# A nanobody against the ribosomal processing protease Prp

The starting design is a 115-residue nanobody that sits against a helix and a neighbouring strand of its target, the ribosomal processing cysteine protease Prp from Eubacteriales. All structures and outcomes here are computed, so every verdict on binding is a prediction from a modelled interface and not a measurement.

Target sequence: MIRVTIMQDSLGEPVGFVTEGHAEYAEAGRDIICAAVSVLVLNAVNSVEQFTEDGFQAEQEQESGKIRFHFTEEPSVSGRLLIRSMILGLEQIQEEYGTDYLRLQFEEV

Starting nanobody: QVQLQESGGGLVQPGGSLRLSCAASGSDIRNYSMGWYRQPPGKQREWVATIWGWGFILYADSVKGRFAISRDNAKNTVYLQMNDLKPEDTAVYYCNARKLGEESWGQGTQVTVSS

In silico complex, binder last:
Amino acid sequence: MIRVTIMQDSLGEPVGFVTEGHAEYAEAGRDIICAAVSVLVLNAVNSVEQFTEDGFQAEQEQESGKIRFHFTEEPSVSGRLLIRSMILGLEQIQEEYGTDYLRLQFEEV
Amino acid sequence: QVQLQESGGGLVQPGGSLRLSCAASGSDIRNYSMGWYRQPPGKQREWVATIWGWGFILYADSVKGRFAISRDNAKNTVYLQMNDLKPEDTAVYYCNARKLGEESWGQGTQVTVSS
């Protein structure tokens, strides 16, 4: 099971996220969902880097594969859109396959 | 515009190691996606490895476990540590920098692995 926690500001805008629970050992179907989640998350961070001038910090922990991301200043319209696009894809995965594989949750910061 | 200069190439025996360097100037590479590519004799240029500004790394299957890409943002330099070299690793190695669709290439450095 993968958990993605989205950090929101007081207006409900996403400002960061943390992924958890990338298991090294995979069952059929779980490998596909882990790959899909990984591509969505990595593509979002890489797109913020490549297509915006937004300040951010991100890191991937080597052992766990855990990814942390947060904007370090007010994000641009484009930066917000890229993170919202990631969230949309994650919501679709959670809806289709259920919370046994992916749990998306939101926290105010 | 980023200017890139590779170094560290040379002649090495099979099983040997080399460390390539890519010194960047003209711009800070901190937010650039940096990569290594290679062109074997008579073949098309192929991707070897990429390191993103935030530290994410990808390798081509043919070099996984043997090559290690790294960056030193303070020195504005990217490295490729090549271990367990094989004759098929013989190529001109190019450094690449990418940001916002902008792309810059170095002049290349020759790596020859004698069989």

Residues are numbered sequentially along each chain, without an antibody numbering scheme.

The binder's CDR2 loop supplies most of the contact. Its Trp54 lies across target Leu42 and Val45 on the helix and Phe56, Ala58 and Glu59 on the strand, and hydrogen-bonds to target Asn46. The backbones of binder Gly53 and Trp54 bond to target Glu49. Binder Trp52 rests against target Asn46, Glu49 and Gln50, while binder Phe56 covers target Leu42.

In CDR3, the backbones of Arg98 and Leu100 hydrogen-bond to target Gln50, and Leu100 leans on target Gln50 and Phe51. Each step below alters the working design, the best so far, and is compared with it. All substitutions are in the binder.

## The CDR1 edge and nearby CDR3 positions

Step 1 changes Ser33 to Ala and Glu102 to Arg. For this variant, binding to the target probably improves. Position 33 only grazes target Glu49 and Gln50 with either side chain, position 102 makes no lasting contact, and binder Leu100 loses its packing against Gln50. These contacts do not explain the gain, although a more positive binder may suit this glutamate-bearing surface. Both substitutions enter the working design.

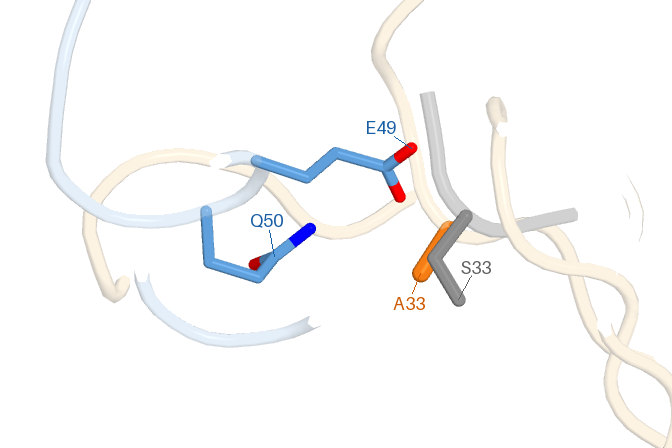
Ser33 to Ala beside target Glu49 and Gln50, with the old side chain in gray, the new one in orange and target residues in blue. These views use one predicted model apiece and draw its polar contacts as dashes; only those that persist from model to model count as bonds in the text.

Step 2 changes Asn31 to Asp, Tyr32 to Glu and Gly101 to Arg. Given these, the binder will likely bind the target less well. Position 31 loses its light touch on target Glu49, position 32 keeps Glu49 but loses Gln50, and Arg101 finds no partner. Two new carboxylates near Glu49 could be repelled by it. The variant is set aside.

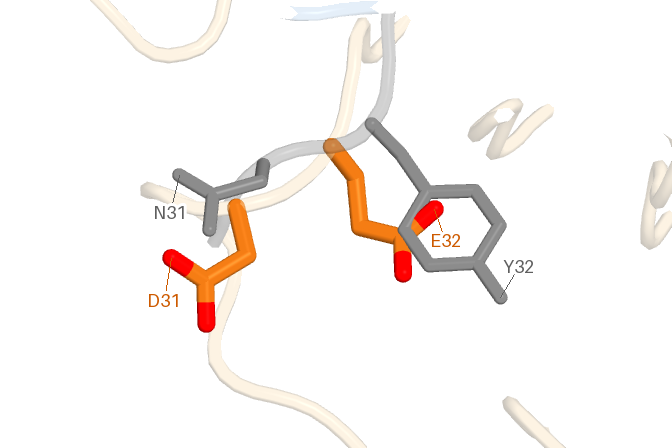
Tyr32 to Glu and Asn31 to Asp, with no target residue close enough to be drawn.

## The CDR2 tryptophans and their CDR3 neighbours

Step 3 changes Trp54 to Phe, Lys99 to Glu and Gly101 to Tyr. The variant's affinity is estimated to be far lower than that of the working design, and no reliable bound arrangement emerges. Phenylalanine is smaller than tryptophan and lacks the ring NH that can bond to target Asn46. Glutamate cannot replace the hydrogen bond from Lys99 to the backbone of target Glu49. Either loss could matter, as could crowding at the previously uninvolved position 101.

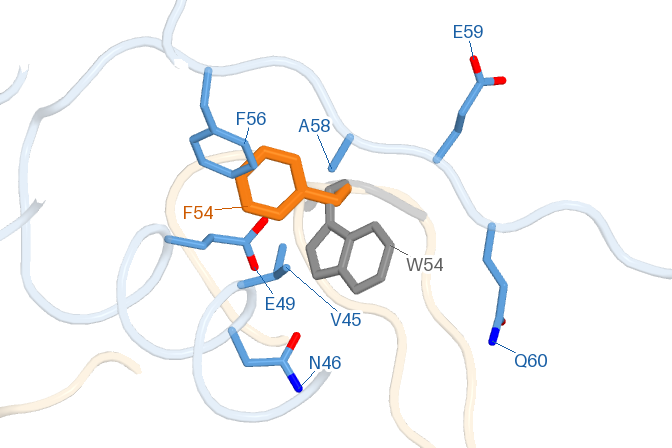
Trp54 to Phe, laid onto the earlier design's pose, near target Val45, Asn46, Glu49, Phe56 and Ala58.

Step 4 changes Trp52 to Leu and Gly101 to Leu. Should both be made, recognition of the target is predicted to deteriorate sharply. The complex can no longer be modelled with confidence. Trp52 lays a broad, flat ring over target Asn46, Glu49 and Gln50, which branched leucine may be unable to imitate. Gly101 has no steady contact to lose, but replacing it could restrict the loop.

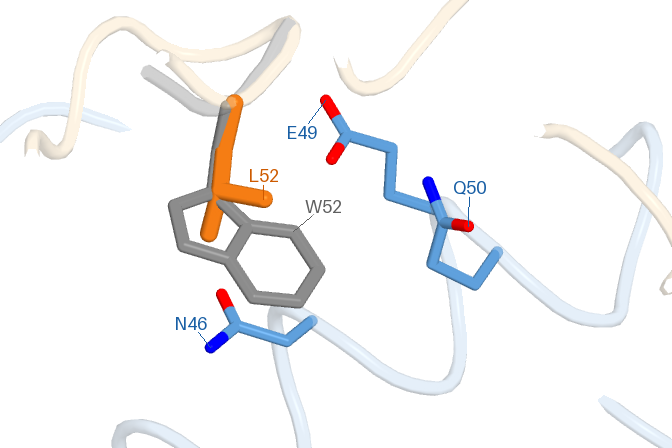
Trp52 to Leu beside target Asn46, Glu49 and Gln50.

Step 5 changes Trp52 to Ser and Leu100 to Phe. Binding probably weakens. Serine only brushes target Asn46 and Glu49. Phe100 keeps the backbone bond to target Gln50 and the packing on Phe51, and also reaches Glu53, but the pair still falls short. A bound arrangement survives here without Trp52, so the ring appears helpful without being indispensable.

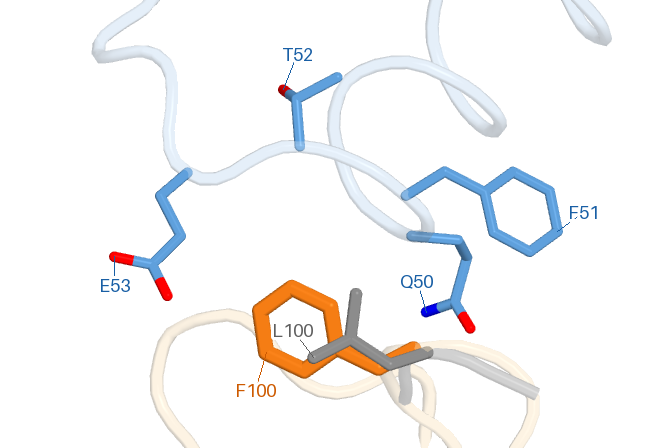
Leu100 to Phe near target Gln50, Phe51, Thr52 and Glu53.

Step 6 changes Trp52 to Leu, Arg98 to Ser and Leu100 to Phe. With these, the binder will likely bind much worse, and its position on the target becomes uncertain. Phe100 was compatible with docking in step 5, which directs suspicion to the other two. Arg98 bonds to target Gln50 through its backbone, which serine retains, so any effect there may be indirect.

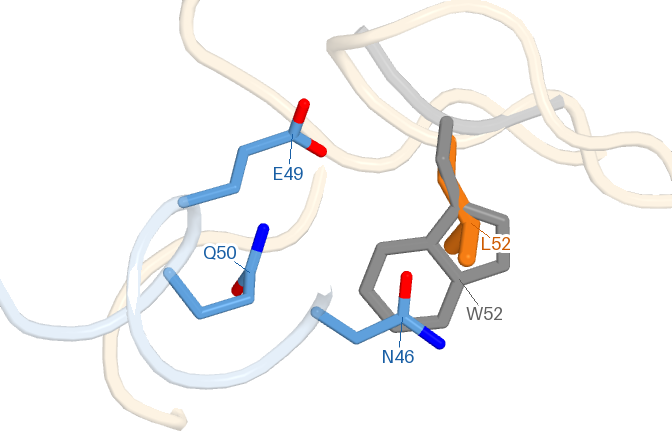
Trp52 to Leu, laid onto the earlier design's pose, beside target Asn46, Glu49 and Gln50.

## The loops around target Glu49 and Gln50

Step 7 changes Tyr32 to Glu and Leu100 to Pro. Affinity is estimated to fall below that of the working design. Proline lies against target Gln50 and Phe51 but has no backbone NH, and the main-chain bond to Gln50 disappears. So does the bond from neighbouring Lys99 to target Glu49. Glu32 again loses touch with Gln50 and may share the blame.

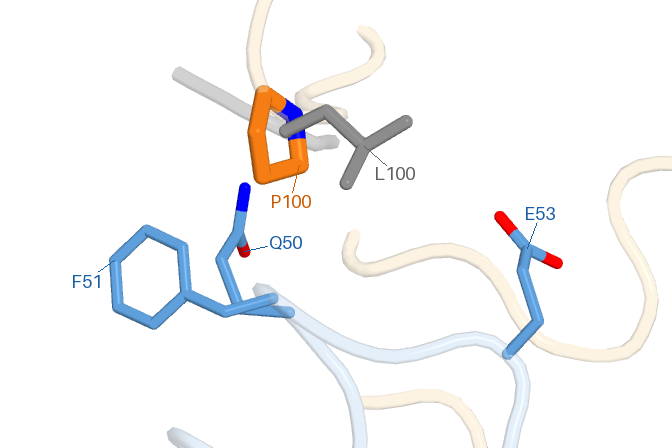
Leu100 to Pro near target Gln50, Phe51 and Glu53.

Step 8 changes Tyr32 to Arg, Ala33 to Tyr and Gly53 to Leu. Recognition is expected to deteriorate greatly, with no credible docking left. Gly53 sits between the tryptophans with its backbone bonded to target Glu49, and positions 32 and 33 skim Glu49 and Gln50. Bulky replacements for the glycine and alanine plausibly obstruct this close approach. None of the variants from steps 2 to 8 is kept.

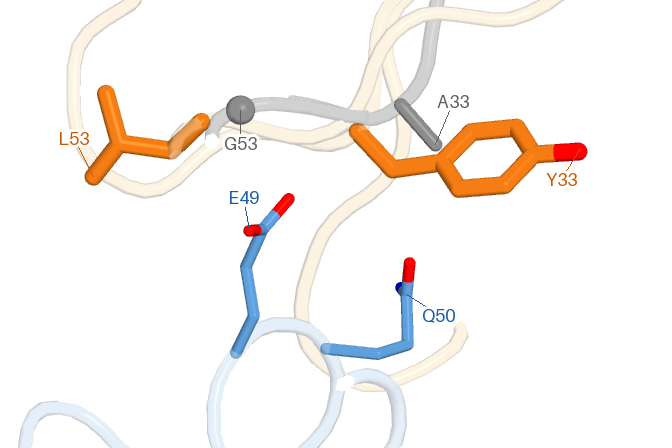
Ala33 to Tyr and Gly53 to Leu beside target Glu49 and Gln50.

Step 9 changes Asp28 to Pro, Tyr32 to Phe and Leu100 to Lys. For this variant, binding probably improves. Lysine preserves the backbone bond to target Gln50 and trades packing on Phe51 for a salt bridge with Glu53, in the loop after the helix. Position 28 stays clear of the target, and Phe32 grazes the same residues as tyrosine. The salt bridge is the most visible explanation, though it is not tested alone. All three substitutions are carried forward.

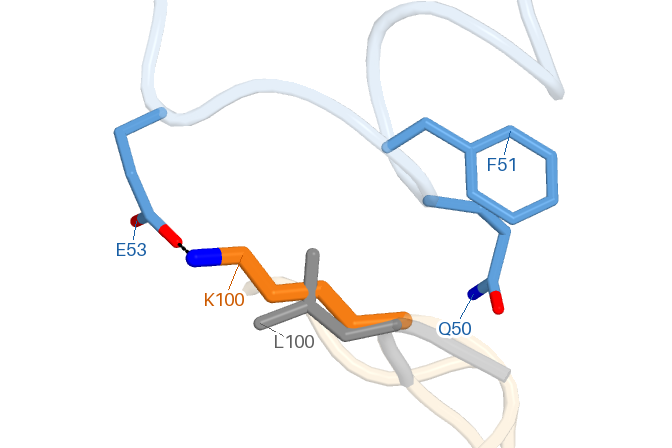
Leu100 to Lys near target Gln50, Phe51 and Glu53.

## The helix–strand junction and the CDR3 tip

Step 10 changes Phe32 back to Tyr, Trp54 to Phe and Gly101 to Val. The binder will likely bind far worse, and the model cannot place it reliably. Tyr32 served in earlier working designs, making it an unlikely main cause. As in step 3, a smaller ring between the target's helix and strand coincides with loss of Gly101, which now lightly touches target Phe51. Their effects cannot be separated.

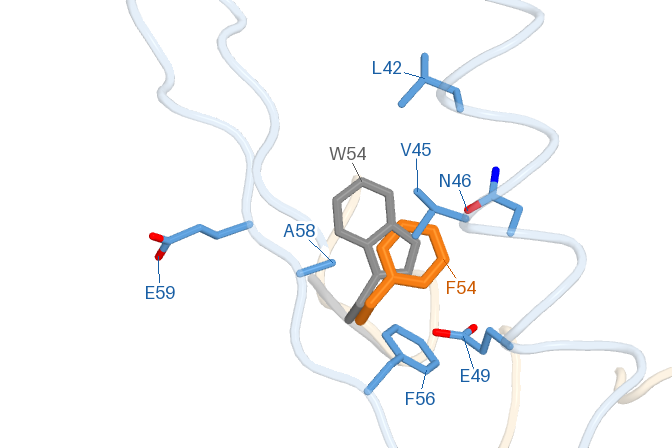
Trp54 to Phe, laid onto the earlier design's pose, near target Leu42, Val45, Asn46, Glu49 and Phe56.

Step 11 changes both Trp52 and Trp54 to Leu. Estimated affinity is far below that of the working design, and no dependable complex forms in the model. Leucine is hydrophobic, but it offers neither the area of these rings nor a side-chain hydrogen bond to target Asn46. With nothing else altered, this is the clearest evidence for the tryptophans as a pair.

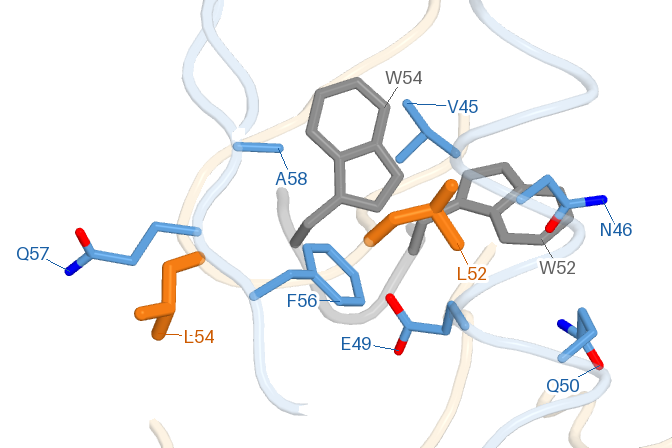
Trp54 to Leu and Trp52 to Leu near target Val45, Asn46, Glu49, Gln50 and Phe56.

Step 12 changes Asn31 to Gln, Lys100 to Ile and Gly101 to Ala. Should these be made, predicted recognition deteriorates markedly. Ile100 keeps the backbone bond to target Gln50 but cannot form the salt bridge with Glu53. Positions 31 and 101 also lose their faint contacts. The backbone bond alone evidently does not preserve the working design's standing, and steps 10 to 12 leave that design unchanged.

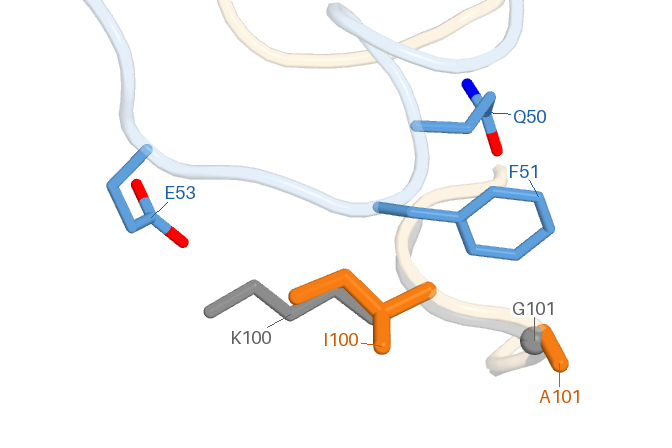
Lys100 to Ile and Gly101 to Ala near target Gln50, Phe51 and Glu53.

## From target Leu42 to Glu53

Step 13 changes Ile29 to Val, Phe56 to Leu and Leu58 to Glu. Binding probably improves. Binder Leu56 still covers target Leu42 but gives up a contact that the phenylalanine has by now made with Gln60. Binder positions 29 and 58 make no persistent contact before or after. Trp54 gains packing against target Glu49, suggesting that CDR2 settles more snugly. All three substitutions join the working design.

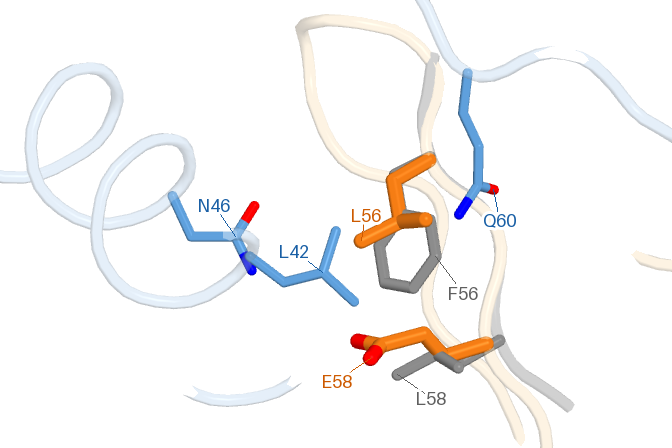
Phe56 to Leu and Leu58 to Glu near target Leu42, Asn46 and Gln60.

Step 14 changes Leu56 to Phe and Lys100 to Leu, restoring two starting residues. The binder will likely bind much worse. It shifts on the target: binder Phe56 has no steady contact, and Leu100 lies against target Val45, abandoning Gln50 and Glu53. Trp54 also loses its packing on Glu49. Residues that fitted the starting design need not fit once their surroundings have changed.

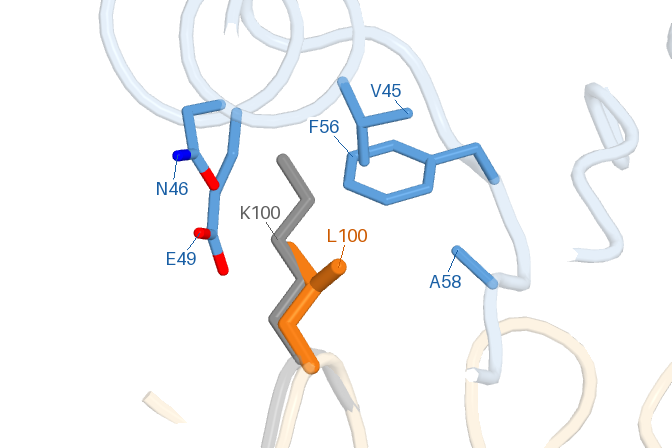
Lys100 to Leu, with the old binder laid onto the new pose, near target Val45, Asn46, Glu49, Phe56 and Ala58.

Step 15 changes Ala33 to Lys, Trp54 to Gln and Arg98 to His. Affinity is estimated to be far lower than the working design's, with no trustworthy placement. Glutamine can hydrogen-bond but cannot match tryptophan's cover of target Leu42, Val45 and Phe56. The other substitutions may also disturb the approach to target Glu49 and Gln50.

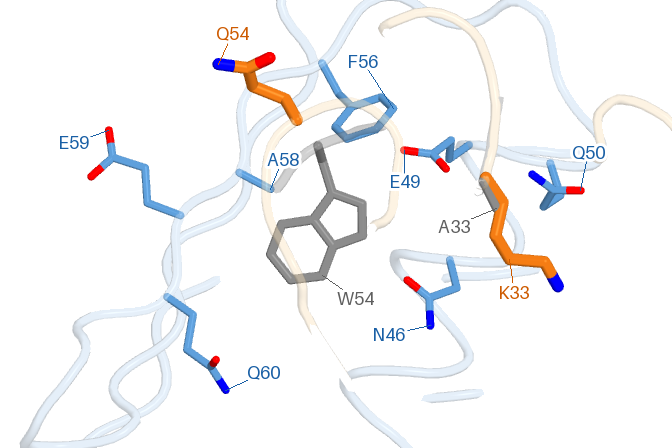
Trp54 to Gln and Ala33 to Lys, laid onto the earlier design's pose, near target Asn46, Glu49, Gln50 and Phe56.

Step 16 changes Trp52 to Lys and Lys100 to Glu. Recognition is predicted to deteriorate severely, and the binding arrangement is unresolved. Glu100 would face target Glu53 with a like charge, replacing attraction with repulsion. Lys52 might in principle pair with target Glu49, but it removes the ring lying along the helix. Steps 14 to 16 are all discarded.

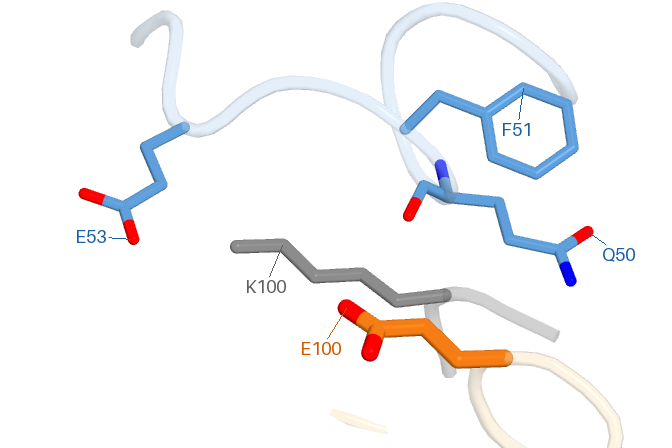
Lys100 to Glu near target Gln50, Phe51 and Glu53.

## The complete interface

The best design is the one from step 13, with a confidently modelled interface and far better predicted binding than the start. It carries Pro28, Val29, Phe32, Ala33, Leu56, Glu58, Lys100 and Arg102.

Final nanobody: QVQLQESGGGLVQPGGSLRLSCAASGSPVRNFAMGWYRQPPGKQREWVATIWGWGLIEYADSVKGRFAISRDNAKNTVYLQMNDLKPEDTAVYYCNARKKGRESWGQGTQVTVSS

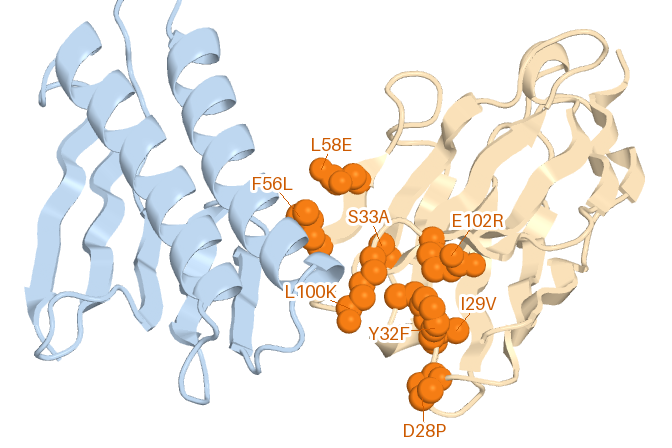
The whole final complex, with the target in pale blue, the binder in pale orange and side chains that differ from the start as orange spheres.

The predictions favor a binder that keeps two tryptophans in CDR2: Trp54 spanning the target's helix and strand while bonding to Asn46, and Trp52 covering target Asn46, Glu49 and Gln50. They favor glycine between the two, leucine at binder position 56 over target Leu42, and a small residue at position 33. In CDR3, they favor backbone bonds from Arg98 and position 100 to target Gln50, Lys99 reaching the backbone of target Glu49, and lysine at 100 to meet target Glu53.

They disfavor variants that shrink either tryptophan, add bulk at 33 and 53, replace Gly101, put acids at 31, 32, 99 or 100, or remove the backbone NH at 100. Because substitutions always come in groups, these preferences are firmer as a pattern than for any single position.